# A Nanobody on the Helical Face of an HPt Domain

The surface we are looking at is mostly helical: two neighbouring leucines, a tryptophan, and a rim of glutamines and small polar residues. It belongs to an HPt domain-containing protein from an unclassified Picosynechococcus, and our binder is a nanobody. Every structure and binding effect here is predicted rather than measured, and any of them could be mistaken.

Here is the target: MFDDSRLAAEISLDDLMEIVSDDVEVLKDVLKSFLEDAPKLLQEMQNGLLSQDLETIERNAHTLKSNSRLFRAKIFAEQCQALEDNARQSNWSSVTVQVPKLCQNFQVIARVLTAKLEQL

And here is the starting nanobody: EVQLAESGGGLVEPGGSLRLSCAASGRPISEMLLGWGRQAPGKQRELVATIGINGIINYVDSVKGRFTISRDNAKNTVYLQMNSLKPEDTAVYYCNAFWLNSFGILKTSWGQGTQVTVSS

Structure prediction before any mutation:
Amino acid sequence: MFDDSRLAAEISLDDLMEIVSDDVEVLKDVLKSFLEDAPKLLQEMQNGLLSQDLETIERNAHTLKSNSRLFRAKIFAEQCQALEDNARQSNWSSVTVQVPKLCQNFQVIARVLTAKLEQL
Amino acid sequence: EVQLAESGGGLVEPGGSLRLSCAASGRPISEMLLGWGRQAPGKQRELVATIGINGIINYVDSVKGRFTISRDNAKNTVYLQMNSLKPEDTAVYYCNAFWLNSFGILKTSWGQGTQVTVSS
Repeated sequence: MFDDSRLAAEISLDDLMEIVSDDVEVLKDVLKSFLEDAPKLLQEMQNGLLSQDLETIERNAHTLKSNSRLFRAKIFAEQCQALEDNARQSNWSSVTVQVPKLCQNFQVIARVLTAKLEQL
Repeated sequence: EVQLAESGGGLVEPGGSLRLSCAASGRPISEMLLGWGRQAPGKQRELVATIGINGIINYVDSVKGRFTISRDNAKNTVYLQMNSLKPEDTAVYYCNAFWLNSFGILKTSWGQGTQVTVSS
């Protein structure tokens, strides 16, 4: 999919490597933690969708947005921001479309980061 | 697999009332986020009323006070009572469900739709 290609193309570890002072083992630990934790954030958003818990959706979208910027996933982070905003504004029509889409798009992000982790 | 079958649409004068029904099969509605969406000509489909697994209800502003969503878990049926209907409520109305499958993956299903026309 063209959108999948754009999601993948922005991803870079350069900013994170600078933050961890070129310590590859710390970089690996951050990547592993994100790949373990991000699915939990998305699961909480899905649970929030079913319970119509806007606060849970907003909070988890905010966290995922911030974490995604560490890897220059700008398009994905913008999608997290849009979801956070719509949850804050009680825009259920948008939230019900956005949560499933975000979960789908995360699979692309996770695939790229897993491949990068394996190359380290 | 969740199947949804809507009924109750029709032609009504402004100010009139209609009650839509949606019979669900394949999974108990107590385990699903249920909703009613509508699609007017040339517009995107929008959810207008939802009821979550814990009974929390949301409406878009344009229908608050006029529409009431409810469910009967014993009949596995969700309803939309539409009062004080306006020409701008004219649309195809769709029943919608979201649920998590046994793998924790969010799934959705839409019915085939029922036409509501509000015209003098």

We number each chain sequentially, without an antibody scheme. The binder's CDR2 loop lies along target L50, S51 and Q52 and reaches W92, while CDR3 covers target Q46, L49 and L50. Each candidate is built from, and compared with, the best design so far, which we call the parent sequence.

## Around target L50 and Q52

We begin with L33I, I53L and N58M. Binder L33 rests against target L49, L50 and Q52, binder I53 touches target L50, and binder N58 hydrogen-bonds to target Q52 and W92. The predicted consequence for complex formation is a large loss. No reliable pose emerges, so we cannot apportion blame, and we keep the parent sequence.

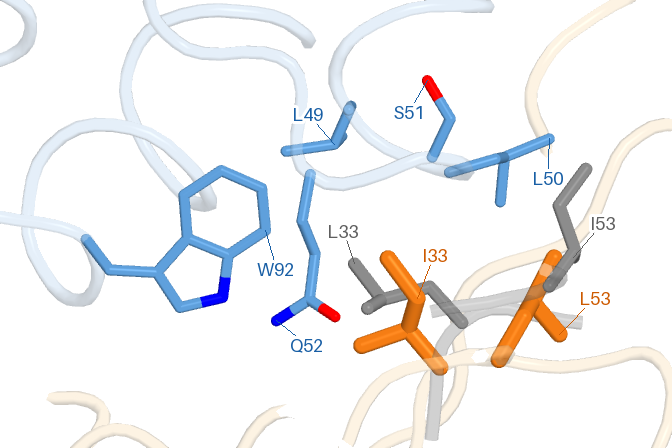
L33I and I53L near target L49, L50 and Q52, with old side chains gray, new ones orange and target residues blue. Each close-up shows one of several predicted models, with close polar atoms joined by dashes; the discussion ignores those that don't recur across predictions.

Next comes I53V. The isoleucine contacts target L50 through both its side chain and a hydrogen bond between backbones. Predicted binding roughly holds. Valine preserves both contacts and also touches target S51, so the extra carbon seems dispensable. The parent sequence stays.

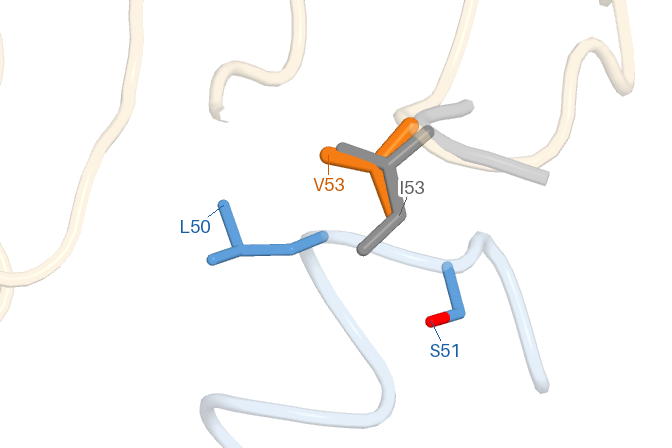
I53V beside target L50 and S51.

Now consider I57Q with L100F. Binder I57 only grazes target Q52, whereas binder L100 sits against target Q46 and L50. In the model, this pair appears to strongly disfavor binding, and we drop it. Phenylalanine may be too bulky here, but with two substitutions and no trustworthy pose, that is a guess.

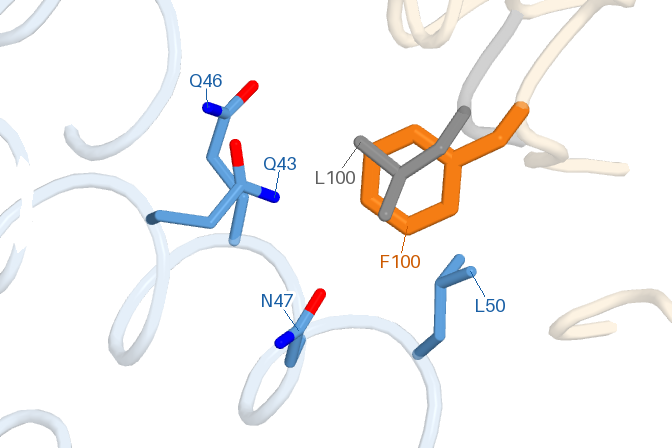
L100F among target Q43, Q46, N47 and L50.

What about I56K? The isoleucine leans on target Q52 and hydrogen-bonds to it through its own backbone. The substitution is predicted to make the nanobody bind better. Lysine retains those contacts and adds a hydrogen bond to that glutamine's backbone, while binder I53 picks up target S51. A long chain with a polar tip plausibly suits this polar loop. K56 joins the parent sequence.

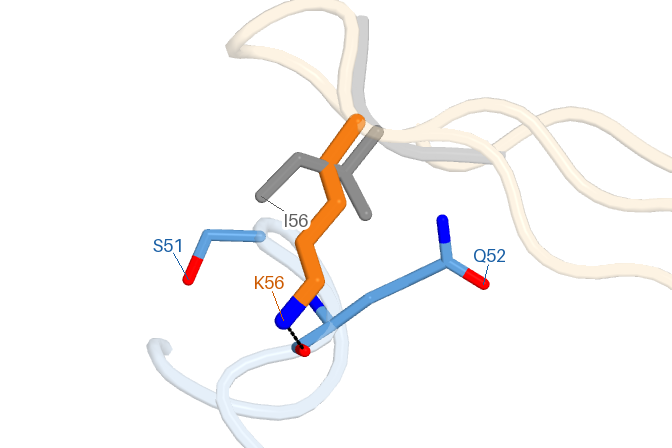
I56K beside target S51 and Q52.

The next candidate combines G52A, I53T and F103A. Binder G52 skims target L50 and Q52, binder I53 touches target L50 and S51, and binder F103 has no steady partner. Modeling suggests that the nanobody gains affinity, and all three carry forward.

A52 now meets target S51, and T53 adds a hydrogen bond to the backbone of target L50. These may outweigh what the binder gives up: L33's contact with target Q52, T50's hydrogen bond to that residue, and L47's backbone bond to target S93. This candidate cannot divide the credit.

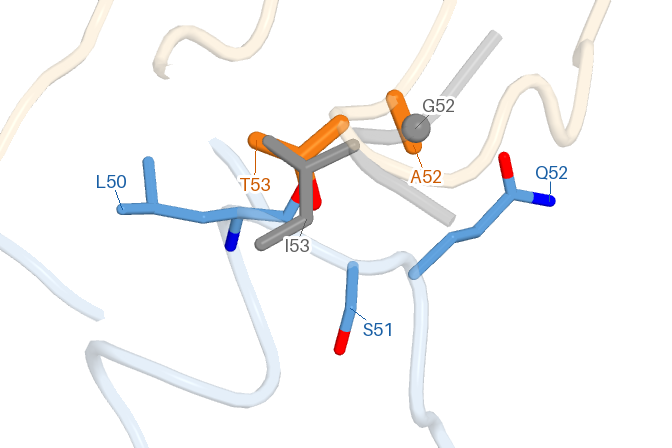
I53T and G52A along target L50, S51 and Q52.

## CDR2 and its surroundings

Take T50D, K56P and G104L. Binder T50 now touches and hydrogen-bonds to target W92, binder K56 lies against target Q52, and binder G104 brushes target Q43 and Q46. Under these substitutions, predicted affinity goes down sharply, so we discard them. The new residues keep those contacts, but binder L47 loses target T96, and binder N54 loses its bond to target S51. Perhaps the added charge or the rigid proline shifts the fit.

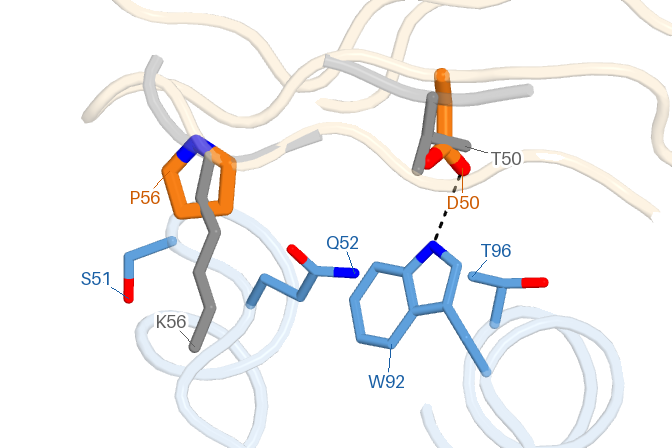
T50D and K56P with target S51, Q52, W92 and T96.

Now try A52G and K56I, which restore two starting residues. The alanine touches target S51, and the lysine target Q52. For complex formation, the computed result is a loss. Glycine hardly reaches the target, which may contribute, although binder L33, T50 and I56 recover interactions with target Q52. We retain A52 and K56.

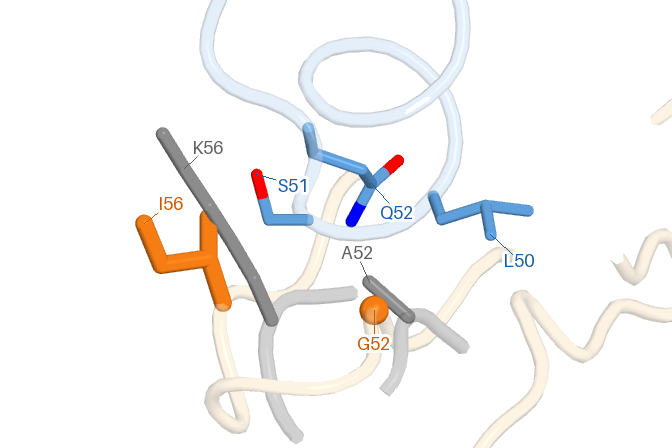
K56I and A52G beside target L50, S51 and Q52.

Then we have T53S with W99Y. Binder T53 presses on target L50 and bonds to its backbone, while binder W99 scarcely reaches that leucine. Predicted binding worsens greatly, and neither is kept. Serine preserves the hydrogen bonds but loses the packing, and tyrosine remains peripheral. Threonine's methyl group may matter, though W99Y could also disturb CDR3.

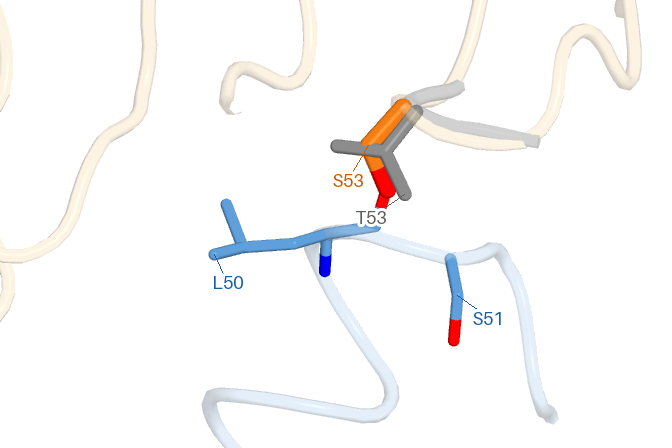
T53S next to target L50 and S51.

## From target L49 across to Q52

Here we pair K56N with F98A. The lysine contacts target Q52, and the phenylalanine covers target L49. Taken together, they appear to strongly disfavor binding in the model. There is no dependable pose to inspect, although removing a ring from a hydrophobic contact is a plausible cost. The parent sequence stands.

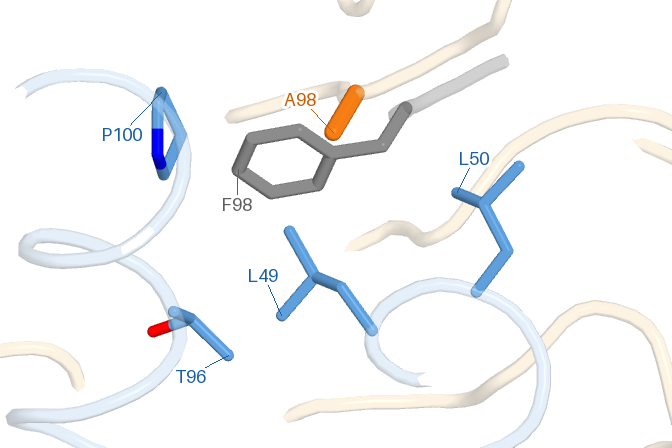
F98A facing target L49, L50, T96 and P100.

Next is I57P, at a binder residue that only brushes target Q52. It is predicted to make the nanobody bind far worse, so we leave it behind. Proline is equally peripheral, yet binder L106 loses its packing against target Q46. The local contacts explain little; proline may distort the backbone that positions other residues.

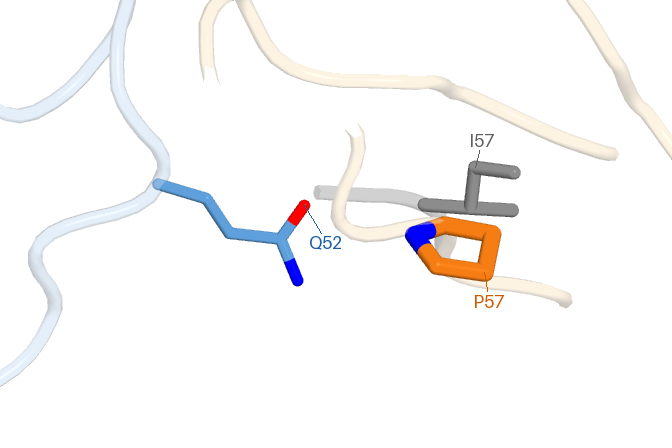
I57P near target Q52.

Consider L33K, F98L and L100P. Binder L33 touches target L49, L50 and W92, binder F98 touches target L49, and binder L100 touches target Q46 and L50. Modeling suggests a large loss of affinity, and we keep none. The pose is uncertain, but a charge among hydrophobic groups, a missing ring and a constrained loop could each hurt.

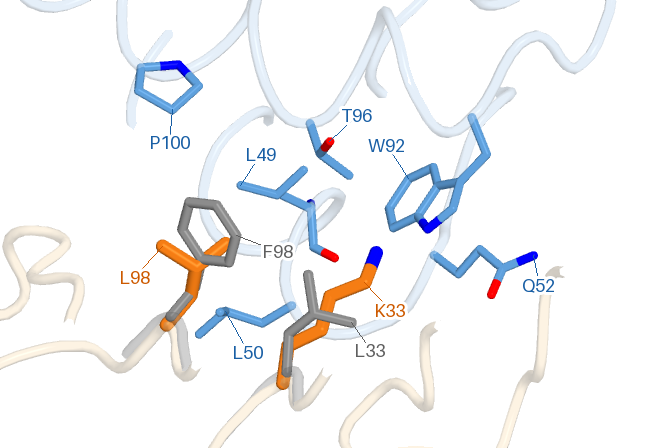
L33K and F98L, laid onto the earlier design's pose, near target L49, L50 and W92.

## The CDR3 side and target L50

Now we combine T53V and G104R. The threonine touches target L50 and bonds to its backbone, and the glycine skims target Q43 and Q46. Under this pair, computed affinity holds about steady. Valine loses one hydrogen bond, while arginine lies against target Q43 and forms one there. The effects may cancel, and the parent sequence is unchanged.

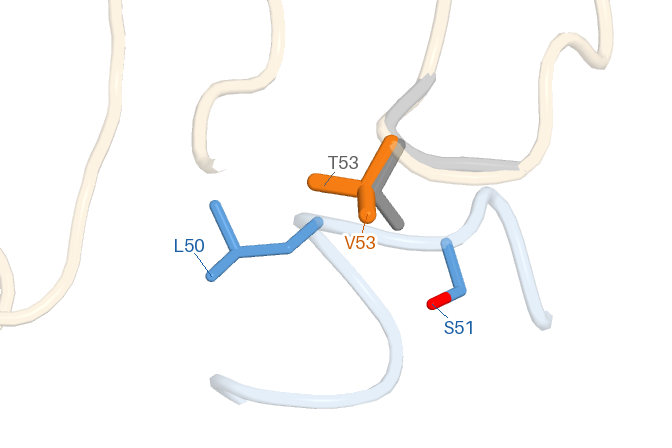
T53V alongside target L50 and S51.

What happens with L106M? The leucine nestles among target Q46, L49 and P100, with its backbone bonded to the glutamine. The predicted consequence for the complex is a large loss, so leucine stays. Methionine keeps these contacts and adds target L50. Farther away, binder K56 and N58 lose their packing on target Q52 and W92, while binder L33, T50 and A52 gain contacts with target Q52. The longer side chain may seat the nanobody less favorably.

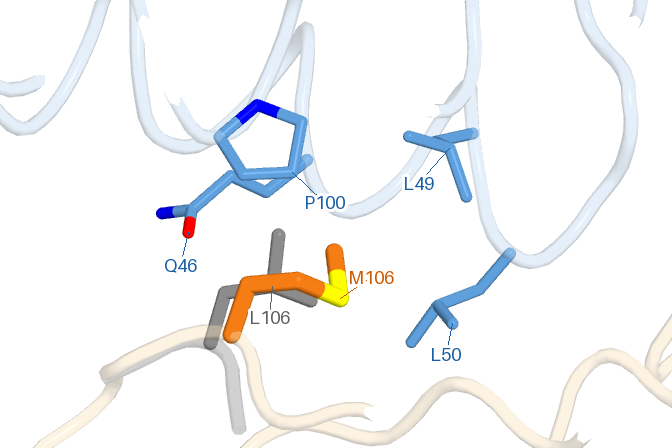
L106M among target Q46, L49, L50 and P100.

Another candidate carries N58V and L100W. The asparagine rests on target W92, and the leucine on target Q46 and L50. Modelled binding worsens greatly, without a reliable pose, and we set it aside. Both aromatic replacements at binder position 100 accompany predicted losses, which suggests crowding, but neither comes alone.

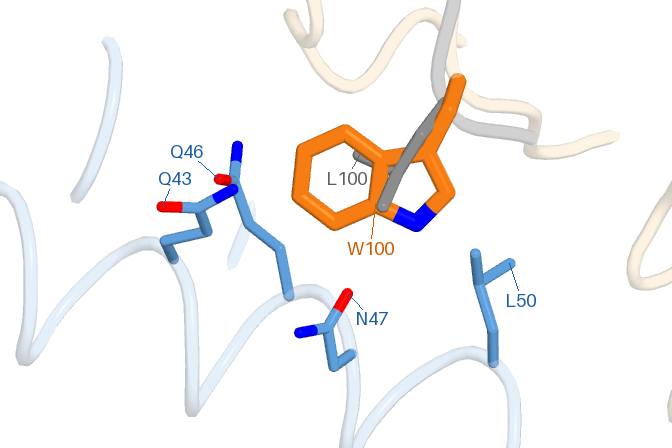
L100W near target Q43, Q46, N47 and L50.

Now look at I57L with L106I. Binder I57 grazes target Q52, and binder L106 contacts target Q46, L49 and P100. In the model, this pair appears to favor binding, and both enter the parent sequence.

L57 stays peripheral. I106 keeps the old contacts and adds target L50, and binder G104 gains a backbone hydrogen bond to target Q46. Remember that methionine also reaches target L50, so that contact alone is no explanation. Isoleucine's compact, branched shape may fit better, though L57 could contribute too.

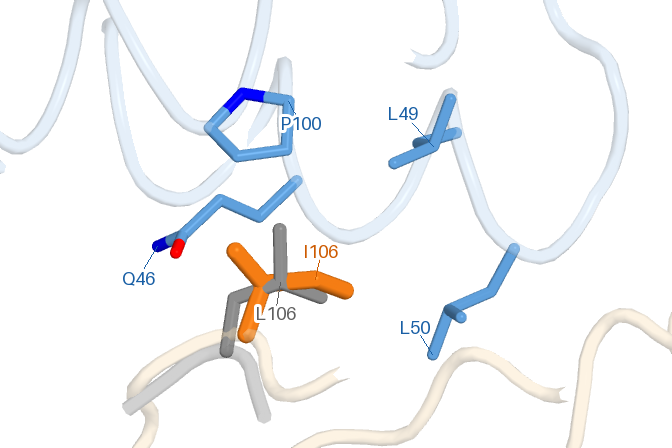
L106I among target Q46, L49, L50 and P100.

Here is T53V by itself, replacing the threonine that touches target L50 and bonds to its backbone. It is predicted to make the nanobody bind worse. Valine retains the packing and the bond between backbones, but loses the additional hydrogen bond. Because the two side chains are so alike in shape, we can reasonably infer that the hydroxyl helps. Threonine stays.

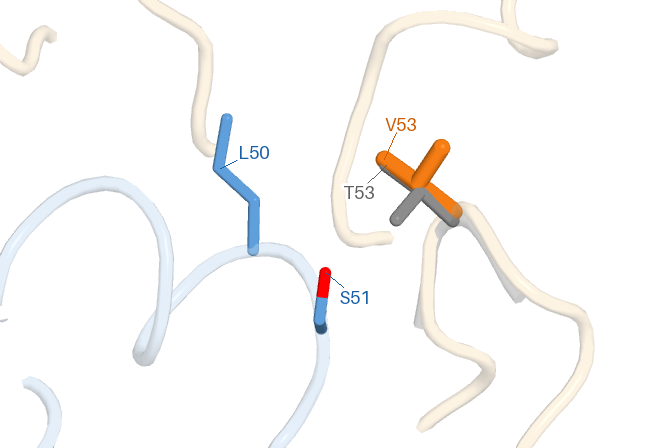
T53V against target L50 and S51.

## The whole interface

Our best design carries G52A, I53T, I56K, I57L, F103A and L106I. It is predicted to bind far better than the starting nanobody, with a confidently modelled interface.

Here is its sequence: EVQLAESGGGLVEPGGSLRLSCAASGRPISEMLLGWGRQAPGKQRELVATIATNGKLNYVDSVKGRFTISRDNAKNTVYLQMNSLKPEDTAVYYCNAFWLNSAGIIKTSWGQGTQVTVSS

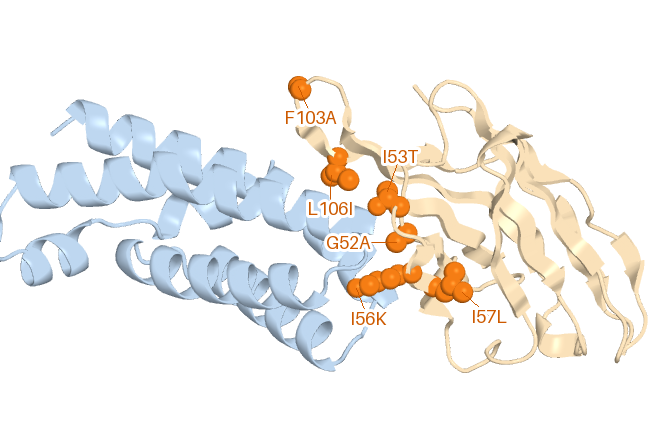
The final complex, with the target pale blue, the binder pale orange and side chains that differ from the start as orange spheres.

So what does this target want? At the center, the predictions favor hydrophobic cover for target L49 and L50, supplied by binder L33, F98, L100 and I106. Beside it, the backbone of binder G104 bonds to target Q43 and Q46, and that of binder I106 to target Q46.

Along CDR2, they favor packing combined with polarity. Binder T53 both touches target L50 and bonds to its backbone, the small A52 and polar N54 of the binder meet target S51, and the long binder K56 lies against target Q52. Binder T50 and N58 hold target W92, and the binder's framework L47 covers target S93 and T96.

The predictions argue most directly against proline at binder position 57, methionine at 106 and valine in place of threonine at 53. Less certainly, since these come in combinations, they discourage charge at binder positions 33 and 50, proline at 56 and 100, smaller residues at 98, aromatics at 100 and hydrophobic replacements at 58. Throughout, they favor a good overall fit, which an extra contact does not guarantee.